User: The binder covers a largely helical surface of a DUF600 domain-containing protein from Eubacteriales, reaching across neighbouring strands and loops.

Target sequence: MYNITQEMKNKIQEMDEKIFKQWDYLKKAIPRIIHWSKKNNCKIYNIECVAQFGMSVDIYIFYKTDKELNIYKESNIIDLTKEAVMNILTEIGYVEEFNDKVRFSFDSDENVQRKYLGNYGLRLHDD

Starting minibinder: MEEEKAEEVLNLLREKAREKGIDPDDLVSYFKEVAEKREKYSSPGVSKLVIYSQLLKEFKFLFD

Predicted structure:
Amino acid sequence: MYNITQEMKNKIQEMDEKIFKQWDYLKKAIPRIIHWSKKNNCKIYNIECVAQFGMSVDIYIFYKTDKELNIYKESNIIDLTKEAVMNILTEIGYVEEFNDKVRFSFDSDENVQRKYLGNYGLRLHDD
Amino acid sequence: MEEEKAEEVLNLLREKAREKGIDPDDLVSYFKEVAEKREKYSSPGVSKLVIYSQLLKEFKFLFD
Repeated sequence: MYNITQEMKNKIQEMDEKIFKQWDYLKKAIPRIIHWSKKNNCKIYNIECVAQFGMSVDIYIFYKTDKELNIYKESNIIDLTKEAVMNILTEIGYVEEFNDKVRFSFDSDENVQRKYLGNYGLRLHDD
Repeated sequence: MEEEKAEEVLNLLREKAREKGIDPDDLVSYFKEVAEKREKYSSPGVSKLVIYSQLLKEFKFLFD
């Protein structure tokens, strides 16, 4: 039985560097996404991004209330929000450097408070 | 609960280590080091459990 090798560590470090670069883009995108949502009367309460090693990203958008979420789901606001996020990711250079593989999830803070007692980490894991 | 689920991830990692002939304690120690760094880079909602689950998939993929 052997210790982990430097070759194995190098492979993991290469993945880390890519994921950290994804995150650098996401940090720039998030304020622009929030700004867009306010200007378009579909204010995002919280947004969480999870960068994946396969160079995809999961984007979780939380509206304040169940009512807001349901209204937006029954309208074109969800599609417009996805489009705005992809436009922002394209504008900042993320899509060109990585890809357009984004998985969206829409929920409400009320649901996180009710089902997860405010623990967003448990909500993200439960997806 | 959350820590219980995180420990399950570490046990799956130990099983993978034994399968590949790698010292399980050494692999878990390195895994935790990597996970801690990713947590510092991630948004507040990205918990240790989320990172552990993702990182386990990476380790399995990279080590067959």

How do the binder substitutions D26L and Q54A fare? D26 hydrogen-bonds to the target's I4 backbone and touches N3, while Q54 bonds to its Q52.

Reply: Every structure and outcome here is computed, not measured. Predicted binding is essentially unchanged, so the starting design stays. Both hydrogen bonds disappear, suggesting that neither is essential.

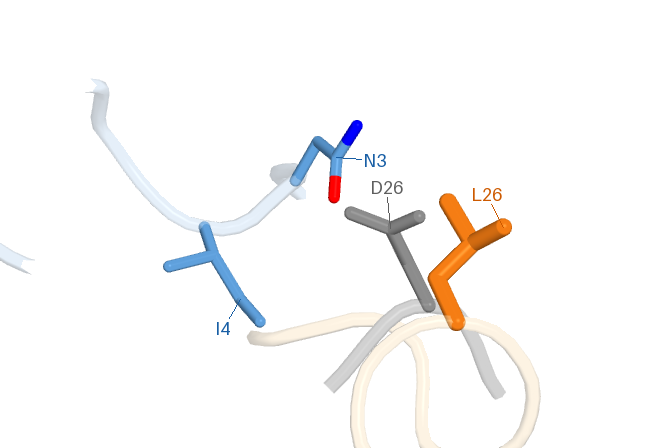
D26L near the target's N3 and I4, with old side chains gray, new ones orange and target residues blue. Here and below, any dashes link polar atoms that lie close in one sampled model; the text counts only contacts that most of the models share.

User: What about S42D and E58R? Loop residue S42 grazes the target's W23, and E58, in helix 3, rests on its F53.

Reply: The pair is predicted to be tolerated but is not kept. D42 hydrogen-bonds to the target's W23 and R58 reaches its M55, though contacts lost elsewhere may offset these.

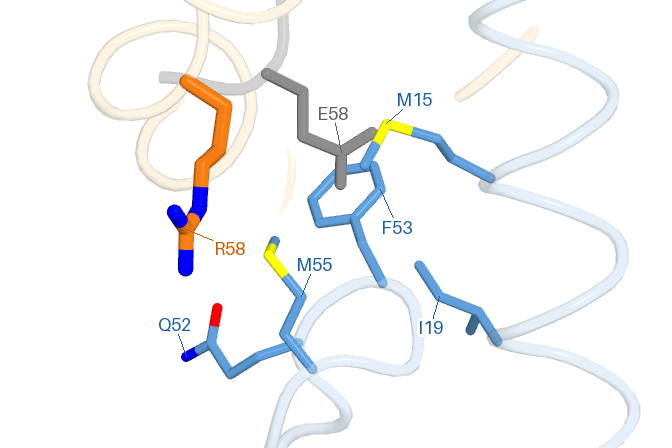
E58R with the target's M15, I19, Q52, F53 and M55.

User: And D26E, S47N and Q54R? D26 and Q54 hold their original hydrogen bonds, and loop residue S47 brushes the target's G121.

Reply: This variant ranks about level, leaving the start in place. E26 and R54 preserve the bonds, and R54 also touches the target's V50. N47 remains peripheral.

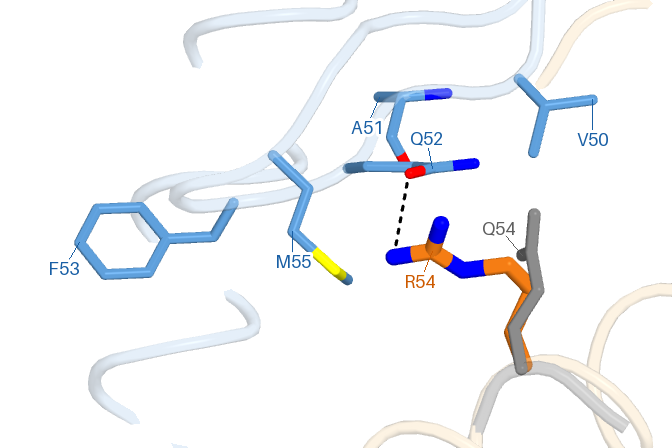
Q54R beside the target's V50, Q52 and F53.

User: What do S42T and G45A do? In the loop after helix 2, S42 skims the target's W23 and G45's backbone bonds to its E48.

Reply: Predicted affinity is higher, making this the best design so far. T42 lies against the target's W23, and A45 trades the hydrogen bond for packing on E48. The added methyl groups may fill small gaps, though their contributions cannot be separated.

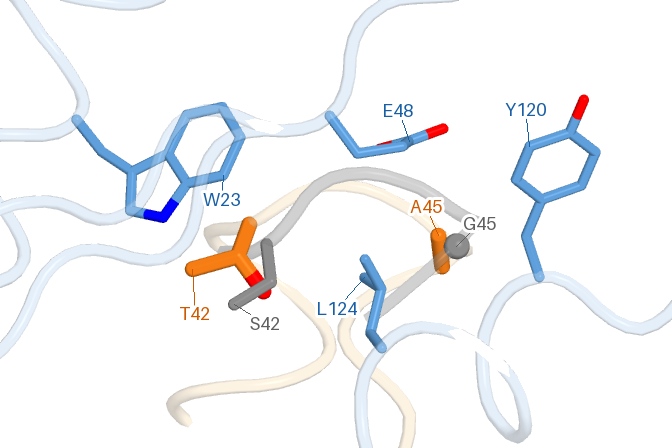
G45A and S42T with the target's W23, E48, Y120 and L124.

User: From there, how about R38L, A45Q and F61Q? R38, in helix 2, forms a salt bridge with the target's D16 and touches F20. A45 meets the target's E48, and F61 has no consistent partner.

Reply: Predicted binding is greatly reduced, and the variant is dropped. No reliable bound arrangement emerges, so contacts cannot explain it. Losing the salt bridge or crowding the loop could contribute.

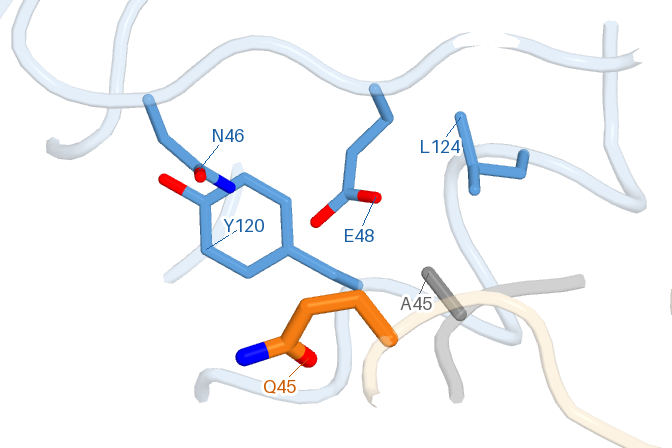
A45Q near the target's N46, E48, Y120 and L124.

User: What of V46P and V50M? Loop residue V46 lightly touches the target's W23, C49 and V50, while the binder's V50 sits on target G121.

Reply: The pair ranks far lower and is discarded. The binder shifts, with P46 on the target's W23 and M50 on its E48 and L124. A rigid proline or a longer side chain may not fit the earlier placement.

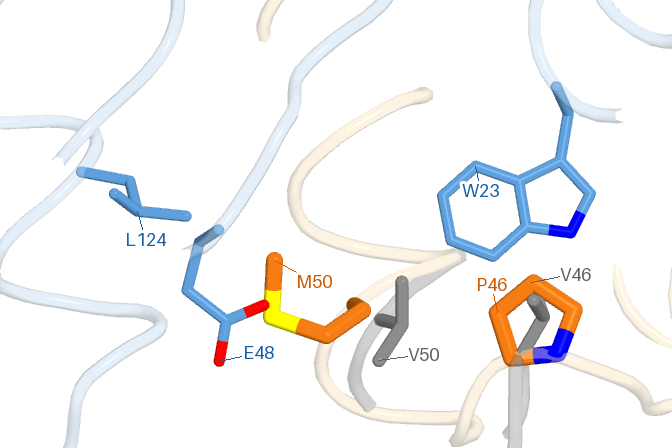
V50M and V46P with the target's W23, E48 and L124, the old binder overlaid on the new pose.

User: And E2Q with L49N? E2, in helix 1, bonds to the target's N119 and touches L122. L49, in helix 3, leans on its H125.

Reply: These are expected to reduce affinity and are left behind. Q2 loses the hydrogen bond. N49 still meets the target's H125, but probably offers less nonpolar surface.

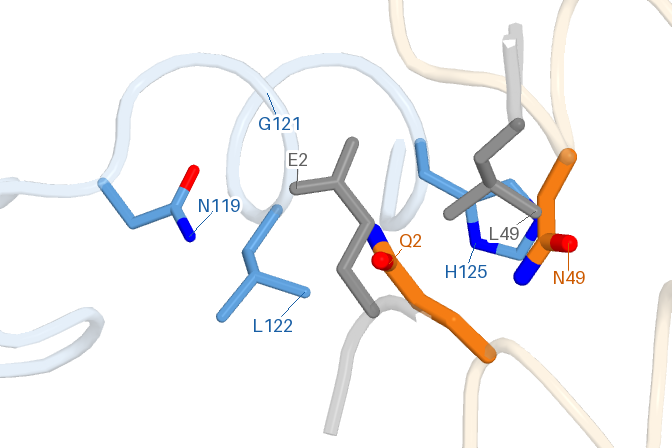
E2Q and L49N with the target's N119, G121, L122 and H125.

User: How do E2D and Y30W compare? E2 has those same partners, and Y30, in helix 2, covers the target's I4, K9 and I12.

Reply: Predicted affinity is lower, so neither is retained. Both keep their partners, leaving the cause unclear. The binder's F31 loses the target's I12, perhaps because of the bulkier tryptophan next door.

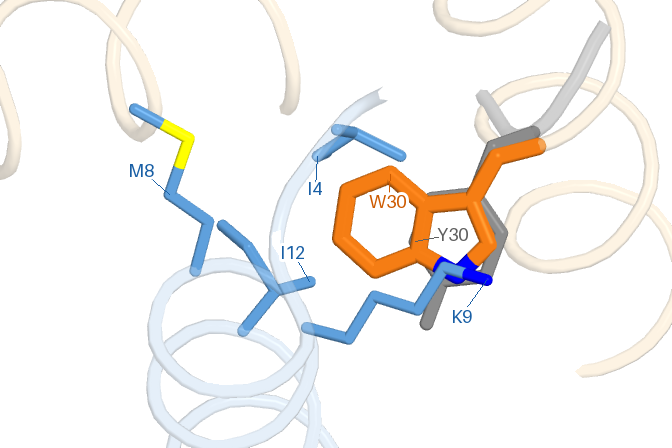
Y30W among the target's I4, M8, K9 and I12.

User: What happens with K20E, D23N and S53A? K20 grazes the target's Y2, and loop residue D23 touches its M1 and pairs backbones with Y2. S53 hydrogen-bonds to the target's H125.

Reply: The combination is predicted to be advantageous and becomes the best design so far. N23 adds a hydrogen bond to the target's N3, E20 stays marginal, and A53 gives up its bond. The new amide may help secure the target's N-terminus, but it is not tested alone.

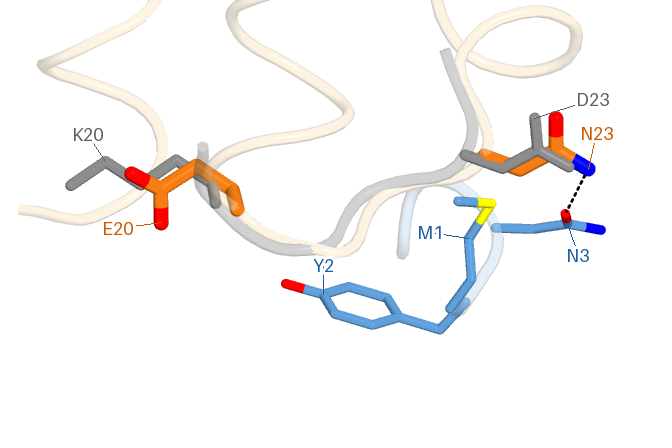
D23N and K20E beside the target's M1, Y2 and N3.

User: And F61A, F63M and D64N? F61 now contacts the target's M15 and F53, F63 its M8, and D64's backbone bonds to its K11.

Reply: Predicted binding is about unchanged, and they are not adopted. M63 keeps the target's M8, while A61 and N64 make little contact. The binder's L62 gains the target's K11, possibly compensating.

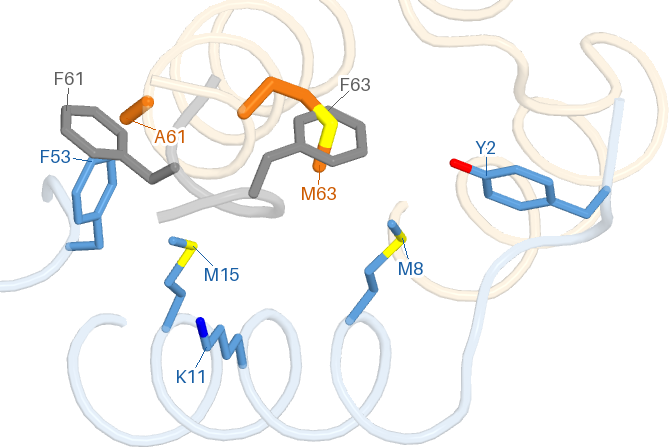
F61A and F63M with the target's Y2, M8, K11, M15 and F53.

User: What about G21M and E58M? Loop residue G21 pairs backbones with the target's Y2, and E58 lies against its M15 and F53.

Reply: They rank lower and are set aside. The backbone pairing survives and M58 adds the target's I12, so their contacts offer little explanation. The loop may prefer glycine's conformational freedom.

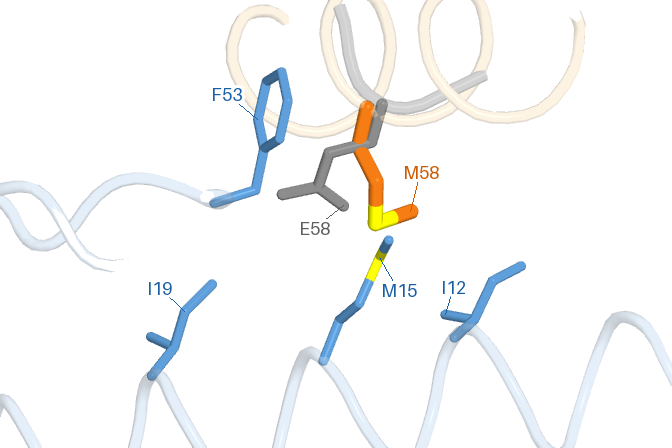
E58M near the target's I12, M15, I19 and F53.

User: How about K37Y and A45V? K37, in helix 2, rests on the target's F20, and A45 on its E48.

Reply: The pair is predicted to be damaging and is not kept. Both contacts persist, but the binder's Y41 loses its hold on the target's W23 and D24. Extra bulk on either side may displace it.

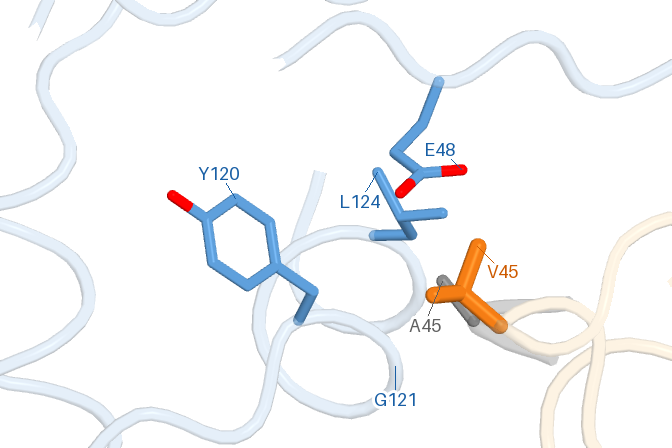
A45V with the target's E48, Y120, G121 and L124.

User: And F31W, A45G and F61L? F31, in helix 2, touches the target's I12, A45 its E48, and F61 its M15 and F53.

Reply: Predicted affinity is much lower, so the best design so far stands. W31 and L61 keep their partners, while G45 returns to backbone bonding with the target's E48. Losing alanine's packing or crowding from tryptophan might matter, but neither is isolated.

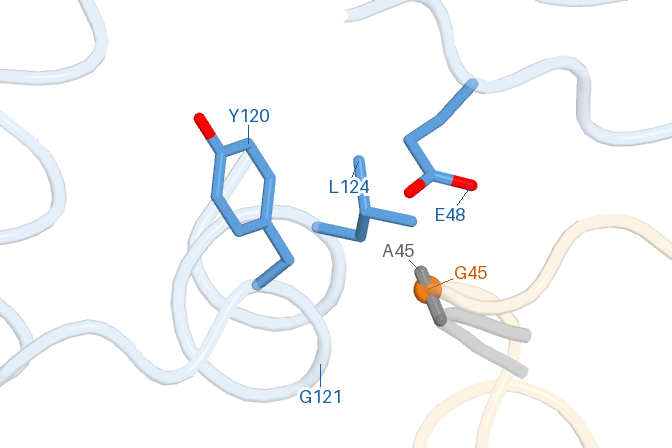
A45G with the target's E48, Y120, G121 and L124.

User: What do I22L, Q54V and F61L do? Loop residue I22 contacts the target's Y2 and M8, Q54 bonds to its A51 backbone, and F61 covers its M15 and F53.

Reply: Predicted binding is reduced, and the variant is dropped. L22 keeps both partners, V54 swaps the bond for contact with the target's Q52, and L61 largely withdraws. Earlier variants tolerate alanine at 54 and 61, so lost contacts alone seem an incomplete explanation.

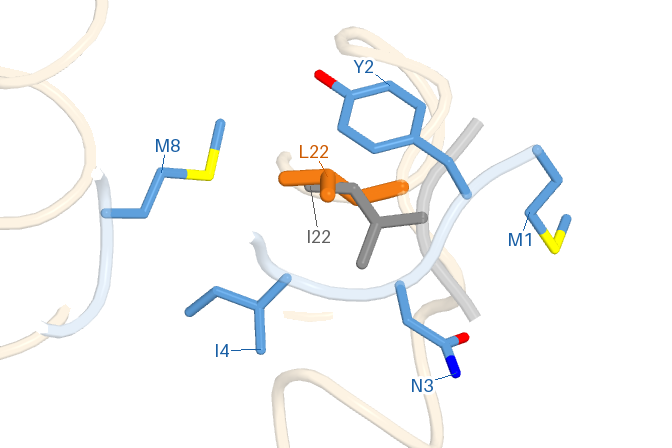
I22L beside the target's M1, Y2, N3, I4 and M8.

User: What of R38N and E58W? R38 bridges to the target's D16 and lies on I19 and F20, while E58 meets its M15 and F53.

Reply: This variant ranks far lower and goes no further. N38 hydrogen-bonds to the target's D16 but loses the charge pairing and I19. W58 spreads onto the target's K11 and I12. The missing salt bridge is a plausible cause, as is tryptophan's bulk.

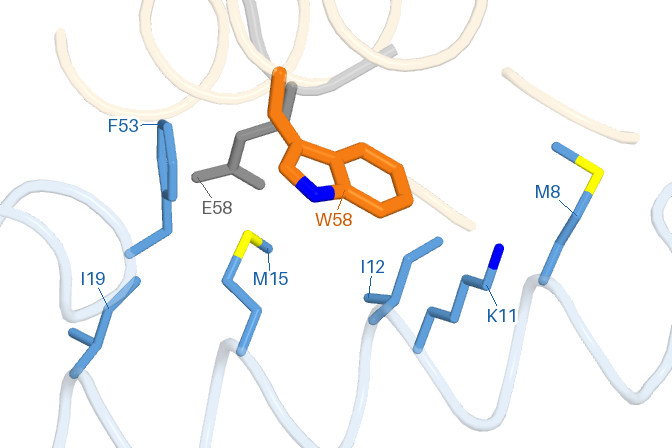
E58W among the target's M8, K11, I12, M15, I19 and F53.

User: And N11D with F63M? N11, in helix 1, has no lasting target contact, and F63 sits on the target's M8.

Reply: Together they are expected to enhance affinity and are carried forward. D11 remains off the interface and M63 keeps its partner, while the binder's L62 gains the target's K11 and M15. Flexible methionine may let helix 3 settle, although F63M brings no gain alongside F61A and D64N, so the cause is uncertain.

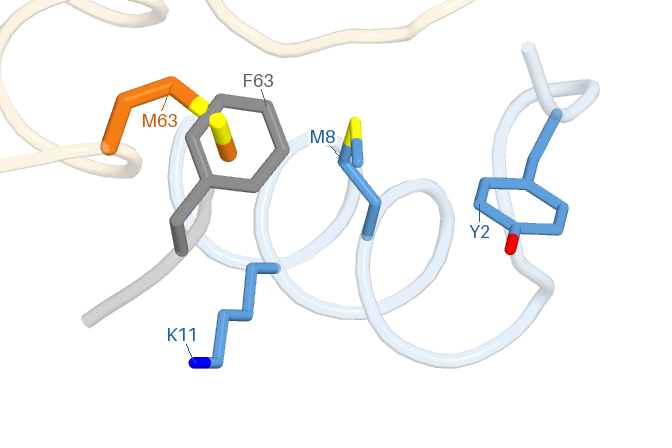
F63M near the target's Y2, M8 and K11.

User: Which design is best overall, and what does this target want?

Reply: That last variant ranks far higher than the start, with a confidently predicted interface. It carries N11D, K20E, D23N, S42T, G45A, S53A and F63M.

Final sequence: MEEEKAEEVLDLLREKAREEGINPDDLVSYFKEVAEKREKYTSPAVSKLVIYAQLLKEFKFLMD

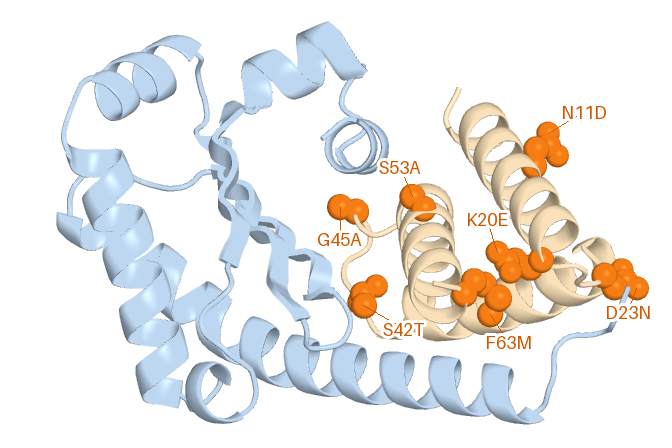
The final complex, with the target pale blue, the binder pale orange and changed side chains as orange spheres.

The predictions favor hydrophobic cover of the target's I4, M8, I12 and M15 by binder I22, Y30, F31, V34, L62 and M63. They favor a long, positive R38 against the target's D16, and binder Y41 on its F20 and W23. Small T42 and A45 suit the target's W23 and E48. At the edges, binder G21 and N23 pair with the target's N-terminus, E2 bonds to its N119, and L49 covers its H125.

Binder positions 26, 54 and 61 accept some variation. The predictions disfavor variants that replace R38, enlarge A45, put proline at 46 with methionine at 50, or introduce tryptophan at 30, 31 or 58. Because substitutions come in groups, these preferences remain inferences.